Researcher: What surface does the binder cover on this Streptomyces response regulator transcription factor?

The target sequence is MRATRYGLPLVERELEVLRGFAHGASYAELAASLYLAQPSVRNYASSAIKKLGAANQTDAVRIAYERGLLGAQPAVVLPGPLVQVLQLVAEGCTNPEIARRLERSEHTVVDQVKEVRRRLGARDRAHAAALAVALRIVRVEVPAGSAVSDAA

The starting 83-residue minibinder is MSKEEEILDLVEEIEDAVKSILNSLNDLEFILEKIKEEVKKGDDNEAELRRLLKYFEISVSDIKVYRRQLEELVRELKRVIRR

Backbone model:
């Protein structure tokens, strides 16, 4: 896709759909709250993803925050230990790796990941990582050619 | 990018804008049906009607944005064709 697409902004419905995703809303929840049929929500999501050049819905939310399209980040209060866990989740570390690096038990890390997900409103681990970067709670540098193993 | 590739990219963007306008019109119809349903309930319904009207106006506003997008795309298409 050309980097020089003519650059019209997202329309308000697209922004509202992206805001909902940023807060963990489902398509059904957005349809109800925005007075849309569910196919319309899917259409707005698809259009927003395309306009932002995003890989998917979570990536679109990340880009929208980075570009200032969603306004101020919601205030998410995370204690330092949870921020440390979230940082390593965003870097792609497994729970055993996080436990080793932070000198915590794996059971503690499992509980802390659950609590981080709950406070962020994240539906899964990948969503939590994306929100962490999008909300600037953490910073992730992705070096070229980096490989991630299939560790549990 | 070749002239032909630029033309086809612009046509695709025009198609997307047209599709978006059609979707927005469907959203207006959906909201009008919700308004009719809310009126027929006969309850104290001013707050819900105001929310429905808010979202109706948002969809109307989006159509205006898509119209501007179409005008710009058509102008760009004319420029590329004349090149």
């Amino acid at each position: 896709m050309r980097a020089t697409r003519y650059g019209l902004p997202l329309v308000e419905r697209e922004l509202e759909v992206l805001r909902g995703f940023a807060h963990g809303a489902s398509y059904a929840e957005l349809a109800a709250s925005l007075y849309l049929a569910q196919p319309s929500v899917r259409n707005y999501a698809s259009s927003a993803i395309k306009k932002l050049g995003a890989a998917n819905q979570t990536d679109a939310v990340r880009i929208a925050y980075e570009r200032g399209l969603l306004g101020a980040q919601p205030a998410v209060v995370l204690p330092g230990p949870l921020v440390q866990v979230l940082q390593l989740v965003a870097e792609g570390c497994t729970n055993p790796e996080i436990a080793r690096r932070l000198e915590r038990s794996e059971h503690t890390v499992v509980d802390q990941v659950k609590e981080v997900r709950r406070r962020l409103g994240a539906r899964d681990r990948a969503h939590a990582a994306a929100l962490a970067v999008a909300l600037r709670i953490v910073r992730v540098e992705v070096p070229a050619g980096s490989a991630v193993s299939d560790a549990a | 990018m070749s002239k032909e590739e630029e033309i086809l990219d612009l046509v695709e963007e025009i198609e997307d804008a047209v599709k978006s306008i059609l979707n927005s019109l469907n959203d207006l119809e959906f909201i009008l049906e919700k308004i009719k349903e809310e009126v027929k309930k006969g309850d104290d319904n001013e707050a819900e009607l105001r929310r429905l009207l808010k979202y109706f106006e948002i969809s109307v506003s989006d159509i205006k944005v898509y119209r501007r997008q179409l005008e710009e795309l058509v102008r760009e298409l004319k420029r590329v064709i004349r090149r």

Modeller: Two binder helices lie across the target's N-terminal loop, including Y6, L8 and V11, the start of a helix at E12 and R13, and a stretch from L34 to K50. All structures and binding effects here come from computation rather than measurement.

Researcher: Does the binder bind better with E13Q+I58M+D62N?

Modeller: No, it is predicted to bind far worse. Originally, binder E13 grazes target R5 and Y6, I58 rests against target E12 and R13, and D62 hydrogen-bonds to their backbone. The variant has no reliable placement, and this design alone cannot separate the substitutions.

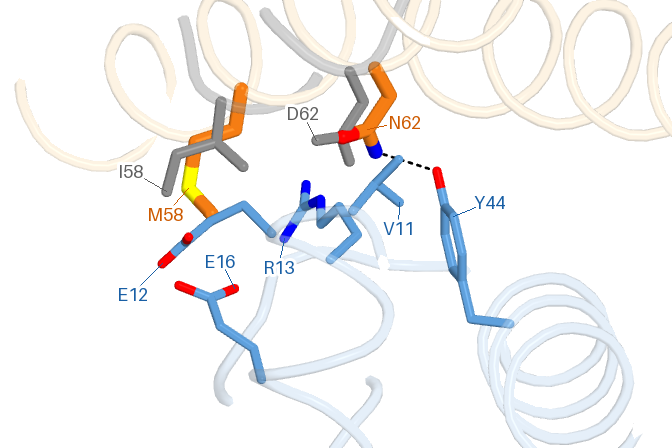
Binder D62N and I58M near target V11, E12 and R13, with old side chains gray, new ones orange and target residues blue. Dashes in these pictures mark polar contacts in a single prediction; the description keeps to bonds found in a majority of the models.

Researcher: Compared with the running best, does S24E improve binding?

Modeller: No, predicted binding is on a par. In the first helix, serine only brushes target Y44, while glutamate reaches far enough to pack against it and form a hydrogen bond. The cost of stripping water from the carboxylate may cancel that gain. Serine stays.

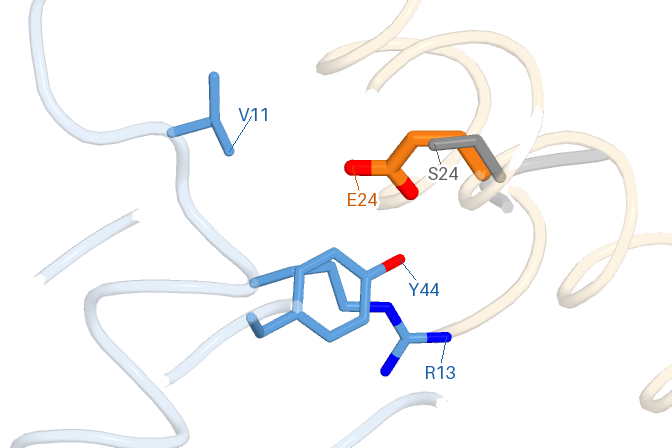
Binder S24E with target V11, R13 and Y44.

Researcher: Should D62Y go forward?

Modeller: No, it is predicted to undermine binding severely. Aspartate, in the second helix, sits against target V11 and bonds to the backbone of target E12 and R13. With tyrosine, no dependable binding arrangement emerges, perhaps because the ring cannot reproduce that compact polar fit.

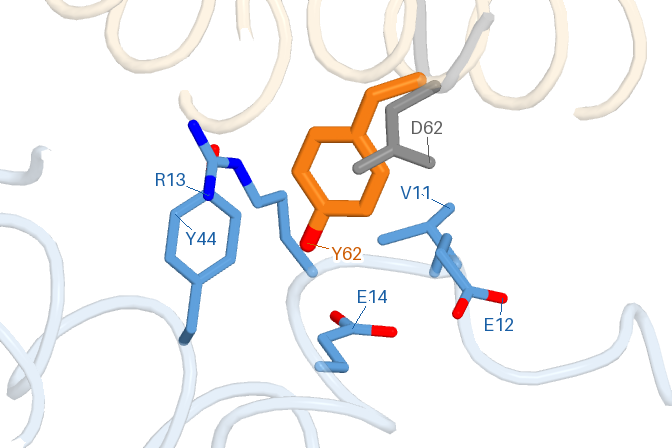
Binder D62Y, laid onto the earlier design's pose, near target V11, E12, R13 and E14.

Researcher: How does D62N alone alter the interaction?

Modeller: The modelled interaction is greatly diminished, again without a reliable placement. Asparagine is about the size of aspartate, so bulk cannot be the whole explanation. Backbone NH groups at the start of a helix favor a negative hydrogen-bond acceptor, which probably explains why neither neutral replacement serves. D62 stays.

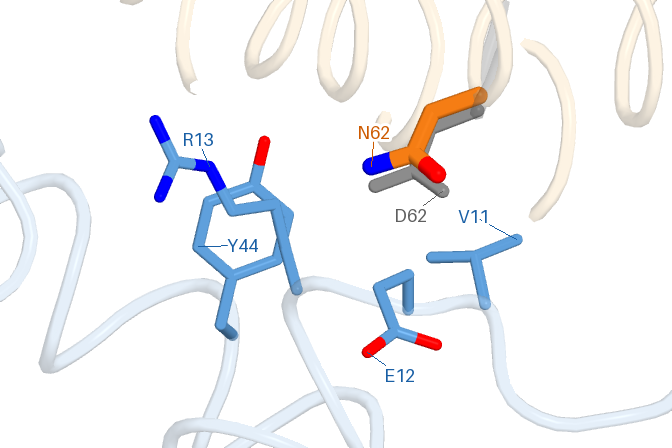
Binder D62N with target V11, E12, R13 and Y44.

Researcher: Is binding better with S61R?

Modeller: Yes, it is predicted to be better. Serine has no lasting target contact, whereas arginine reaches from the second helix to form a salt bridge with target E12. That glutamate now also lies near binder D62, so the positive charge may ease their repulsion. A backbone hydrogen bond also appears between binder Y55 and target R13. This becomes the running best.

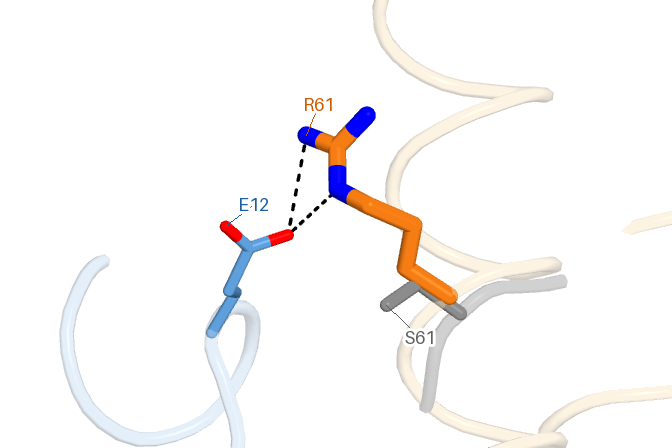
Binder S61R with target E12.

Researcher: Does the L52M version improve on the running best?

Modeller: Yes, computed binding improves, and M52 is kept. Both side chains lie against target Y35, and flexible methionine may fit the ring more comfortably. The contacts alone don't explain the gain, especially as binder E6 loses a salt bridge to target R5 and binder E76 leaves target Y6.

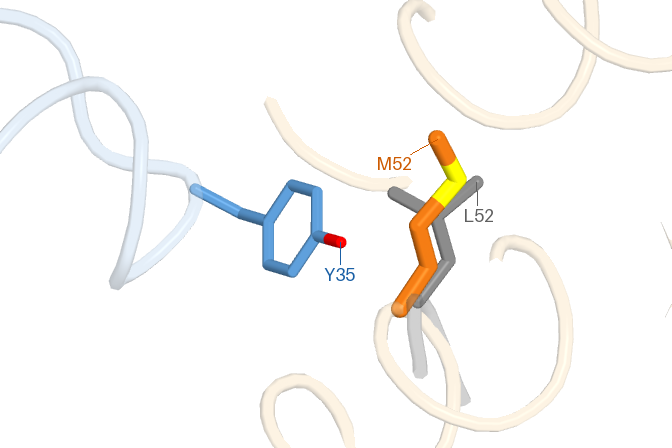
Binder L52M with target Y35.

Researcher: Should E48K+M52F+R61D be carried forward?

Modeller: No, it is expected to weaken binding sharply. Binder K48 loses glutamate's hydrogen bond and packing with target Y35, although F52 still touches that ring. Binder D61 gives up the salt bridge to target E12, and binder R51 loses a hydrogen bond to the backbone of target S33. Either charge reversal could be costly, but no substitution is isolated.

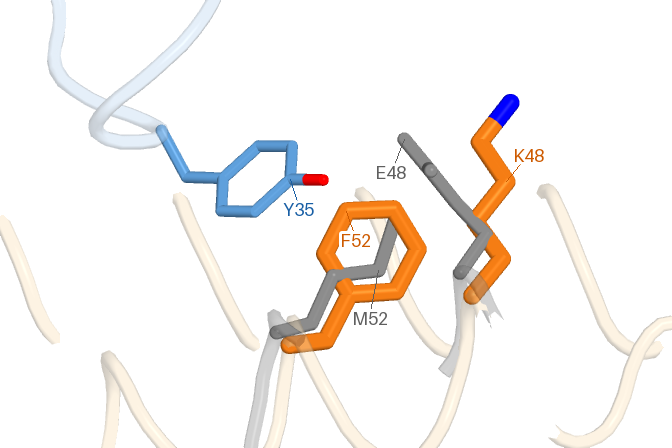
Binder M52F and E48K with target Y35.

Researcher: What does N23Q do to the interaction?

Modeller: It leaves the predicted strength essentially unaltered. In the running best, this first-helix asparagine only skims target N43. The longer glutamine hydrogen-bonds to target S40 and N43 and lies against S40 and Y44. Immobilizing a more flexible side chain may offset those contacts, and N23 stays.

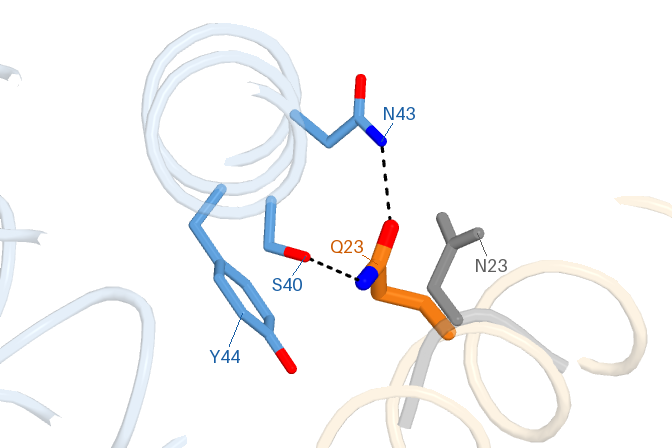
Binder N23Q with target S40, N43 and Y44.

Researcher: Does the binder hold the target better with D9E?

Modeller: No, about the same in the prediction. Aspartate has no stable partner, while glutamate packs against target R5 and forms a salt bridge. Binder E6 also regains target R5, and binder E76 regains target Y6. Ion pairs on a loop may be worth little where water competes for them. D9 stays.

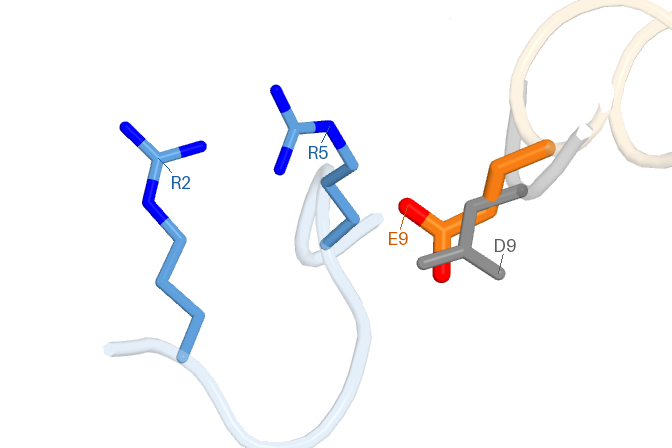
Binder D9E with target R2 and R5.

Researcher: Against the running best, is binding improved by E13M?

Modeller: No, modelled binding is comparable. This first-helix position trades glancing contact with target T4 and R5 for packing against target L8. Methionine suits a leucine neighbor chemically, but that seems insufficient here, and the design is set aside.

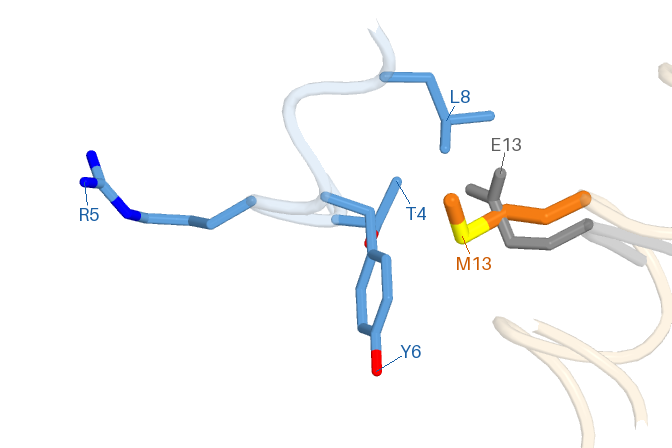
Binder E13M with target T4, R5, Y6 and L8.

Researcher: Does L10P belong in an affinity-maturation round?

Modeller: It is optional, as predicted binding seems unaffected. Leucine has no persistent target contact, whereas proline touches target Y6, as binder E13 and E76 now do. Proline generally strains a helix, which might offset the extra packing. L10 stays.

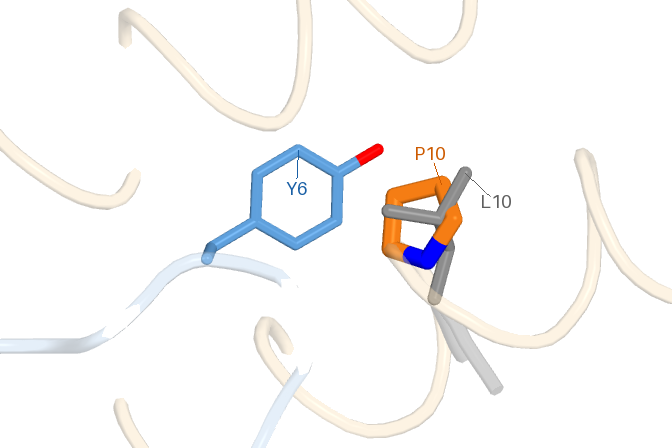
Binder L10P with target Y6.

Researcher: How does E13M+V65E+L73V change the interaction?

Modeller: The predicted interaction is enhanced. Binder M13 lies against target R5, Y6 and L8, where glutamate only grazes the loop. Binder V73 also meets target L8, whereas L73 in the running best has no steady partner, and E65 keeps valine's contact with target V11. Since E13M alone makes little difference, the helices may cooperate around L8, but no single substitution earns the credit. All three are carried forward.

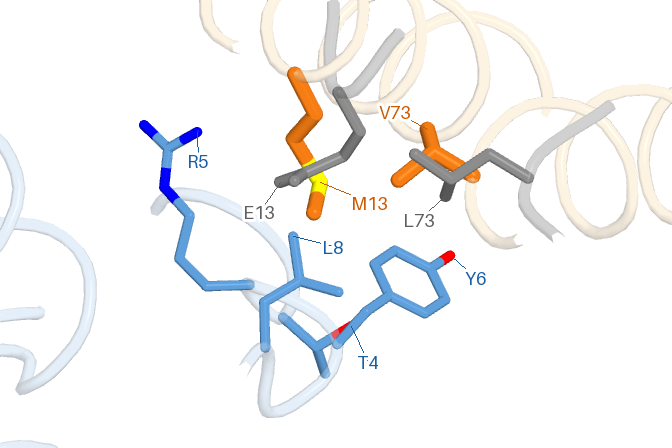
Binder E13M and L73V with target T4, R5, Y6 and L8.

Researcher: Does it bind better with S59T?

Modeller: Yes, better by the prediction, and T59 joins the running best. Both residues hydrogen-bond to target R13, while the backbone bond between binder Y55 and that arginine disappears. Threonine's methyl group may steady the hydroxyl, though the contacts don't establish a cause.

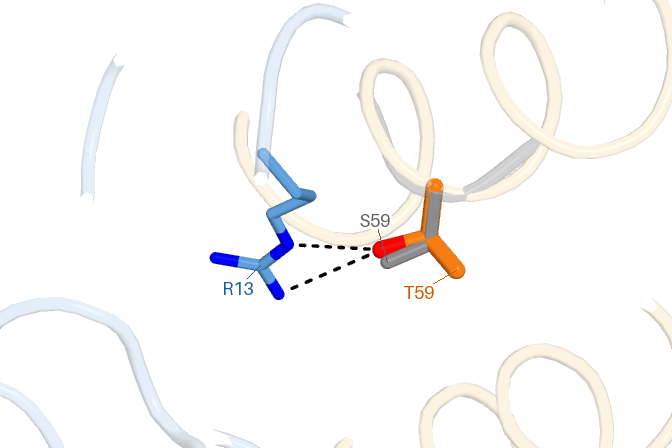
Binder S59T with target R13.

Researcher: Is the D27E version an improvement on the running best?

Modeller: No, computed binding declines. Aspartate in the first helix touches target L36 and hydrogen-bonds to target S40 and Y44. Glutamate keeps L36 and S40 but loses Y44, suggesting that the shorter side chain places its carboxylate better between the hydroxyls. Binder E6 also loses its hydrogen bond to target Y6. D27 stays.

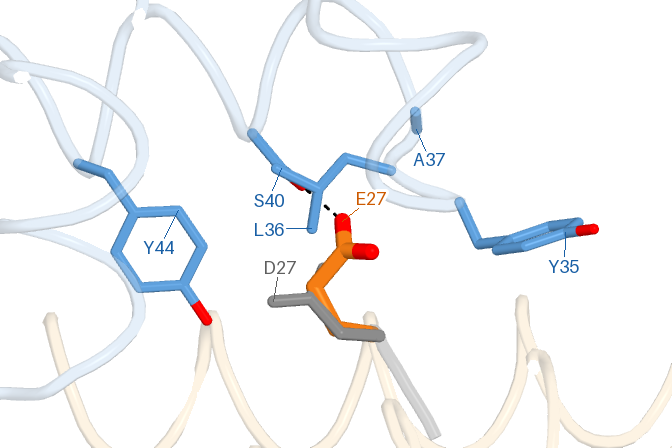
Binder D27E with target L36, S40 and Y44.

Researcher: Should M13N be adopted?

Modeller: No, it is expected to undermine binding. Methionine lies against target Y6 and L8. Asparagine still touches Y6 and adds a hydrogen bond to its backbone, but leaves L8. In this background, nonpolar reach appears more valuable than the new bond.

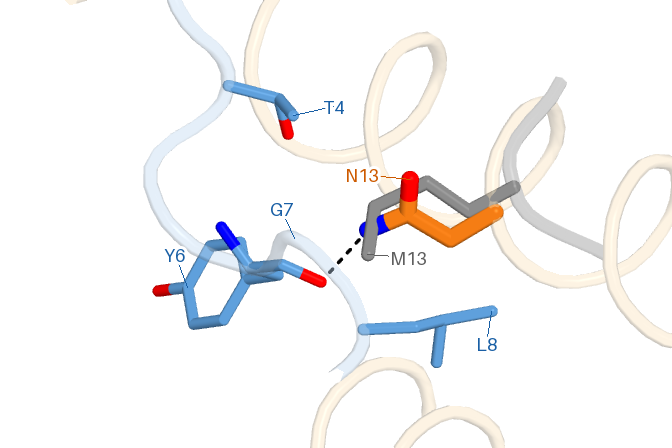
Binder M13N with target T4, Y6, G7 and L8.

Researcher: What effect does E12Q+D62F+E76Y have on the interaction?

Modeller: The modelled interaction is greatly diminished, and the binder cannot be placed with confidence. The substitutions remove binder E12's charge, which pairs with target K50, replace the backbone-binding D62, and alter E76 beside target Y6. Losing D62 could suffice, given its single substitutions, so this says little about the other changes. None is kept.

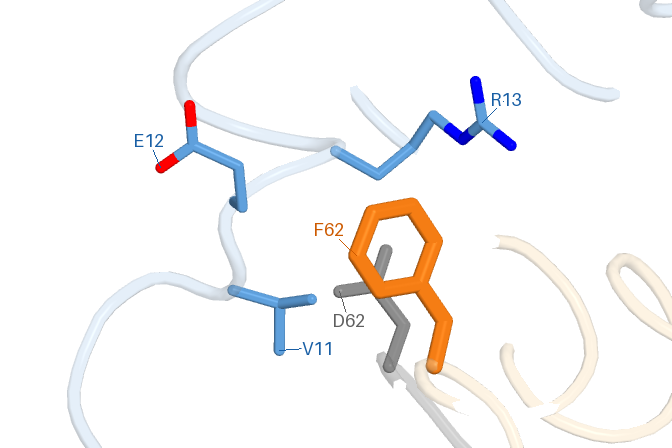
Binder D62F with target V11, E12 and R13.

Researcher: Is the target bound better with E76K?

Modeller: No, predicted binding is worse. Glutamate, late in the second helix, rests against target Y6, while lysine hardly touches it, and binder E6 loses its hydrogen bond to the same tyrosine. A positive charge may be less welcome near this arginine-bearing loop. E76 stays.

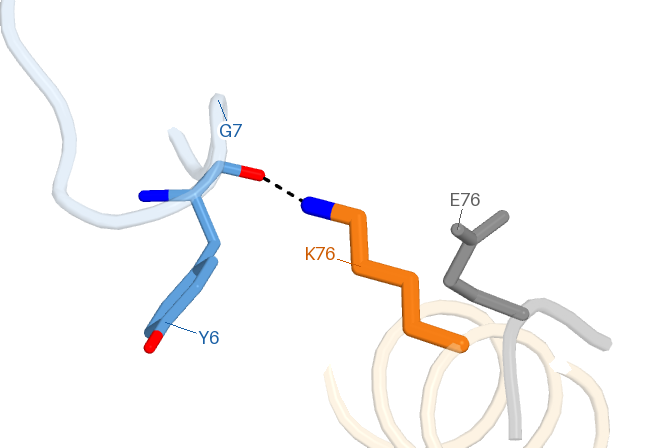
Binder E76K with target Y6 and G7.

Researcher: Compared with the running best, does F30I strengthen binding?

Modeller: No, modelled binding declines. From the first helix, phenylalanine covers target Y35, L36 and A37, while isoleucine merely brushes Y35 and A37, so the broad ring probably fills this patch better. Binder M1 gains contact with target R5 and binder K34 with target Y35, but binder E6 loses its bond to target Y6. F30 stays.

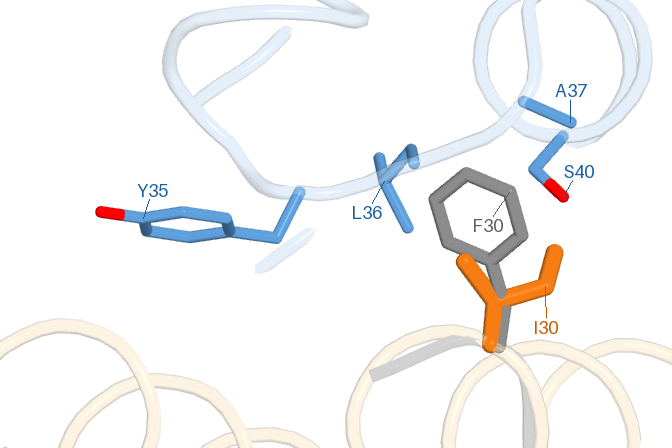
Binder F30I with target Y35, L36, A37 and S40.

Researcher: Which design is best overall?

Modeller: The one carrying E13M+L52M+S59T+S61R+V65E+L73V. It is predicted to bind far better than the start, with a confidently modelled interface.

Its sequence is MSKEEEILDLVEMIEDAVKSILNSLNDLEFILEKIKEEVKKGDDNEAELRRMLKYFEITVRDIKEYRRQLEEVVRELKRVIRR

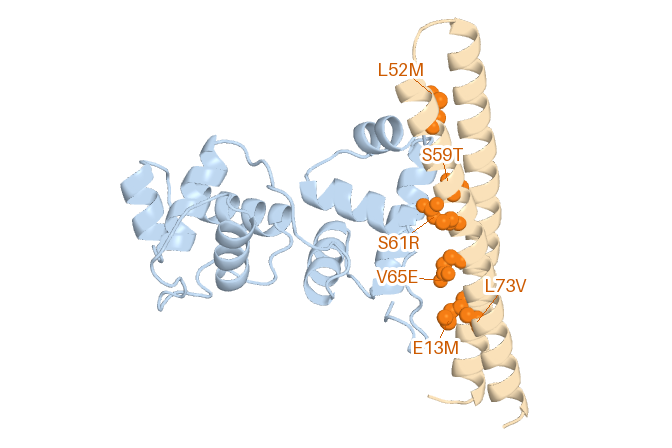
The whole final complex, with the target pale blue, the binder pale orange and side chains that differ from the start as orange spheres.

Researcher: What does this target want from a binder?

Modeller: Above all, the predictions favor aspartate at binder position 62, against the backbone of target E12 and R13. Beside it, they favor binder R61 to pair with target E12 and T59 to hydrogen-bond to target R13. Around target Y35, they favor binder F30's broad ring and flexible M52, with E48 supplying a hydrogen bond. The short binder D27 suits target S40 and Y44. Along the target's Y6 and L8, they favor binder E76 and nonpolar M13, with V73 and the V11-facing E65 supported only as part of a combination. Binder E12 and D16 pair with target K50, though neither is tested alone.

They argue against replacing binder D62, even with asparagine, lengthening D27, shrinking F30, putting asparagine at 13 or placing lysine at 76. Extra polar contacts from binder positions 9, 23 and 24 bring no clear predicted gain.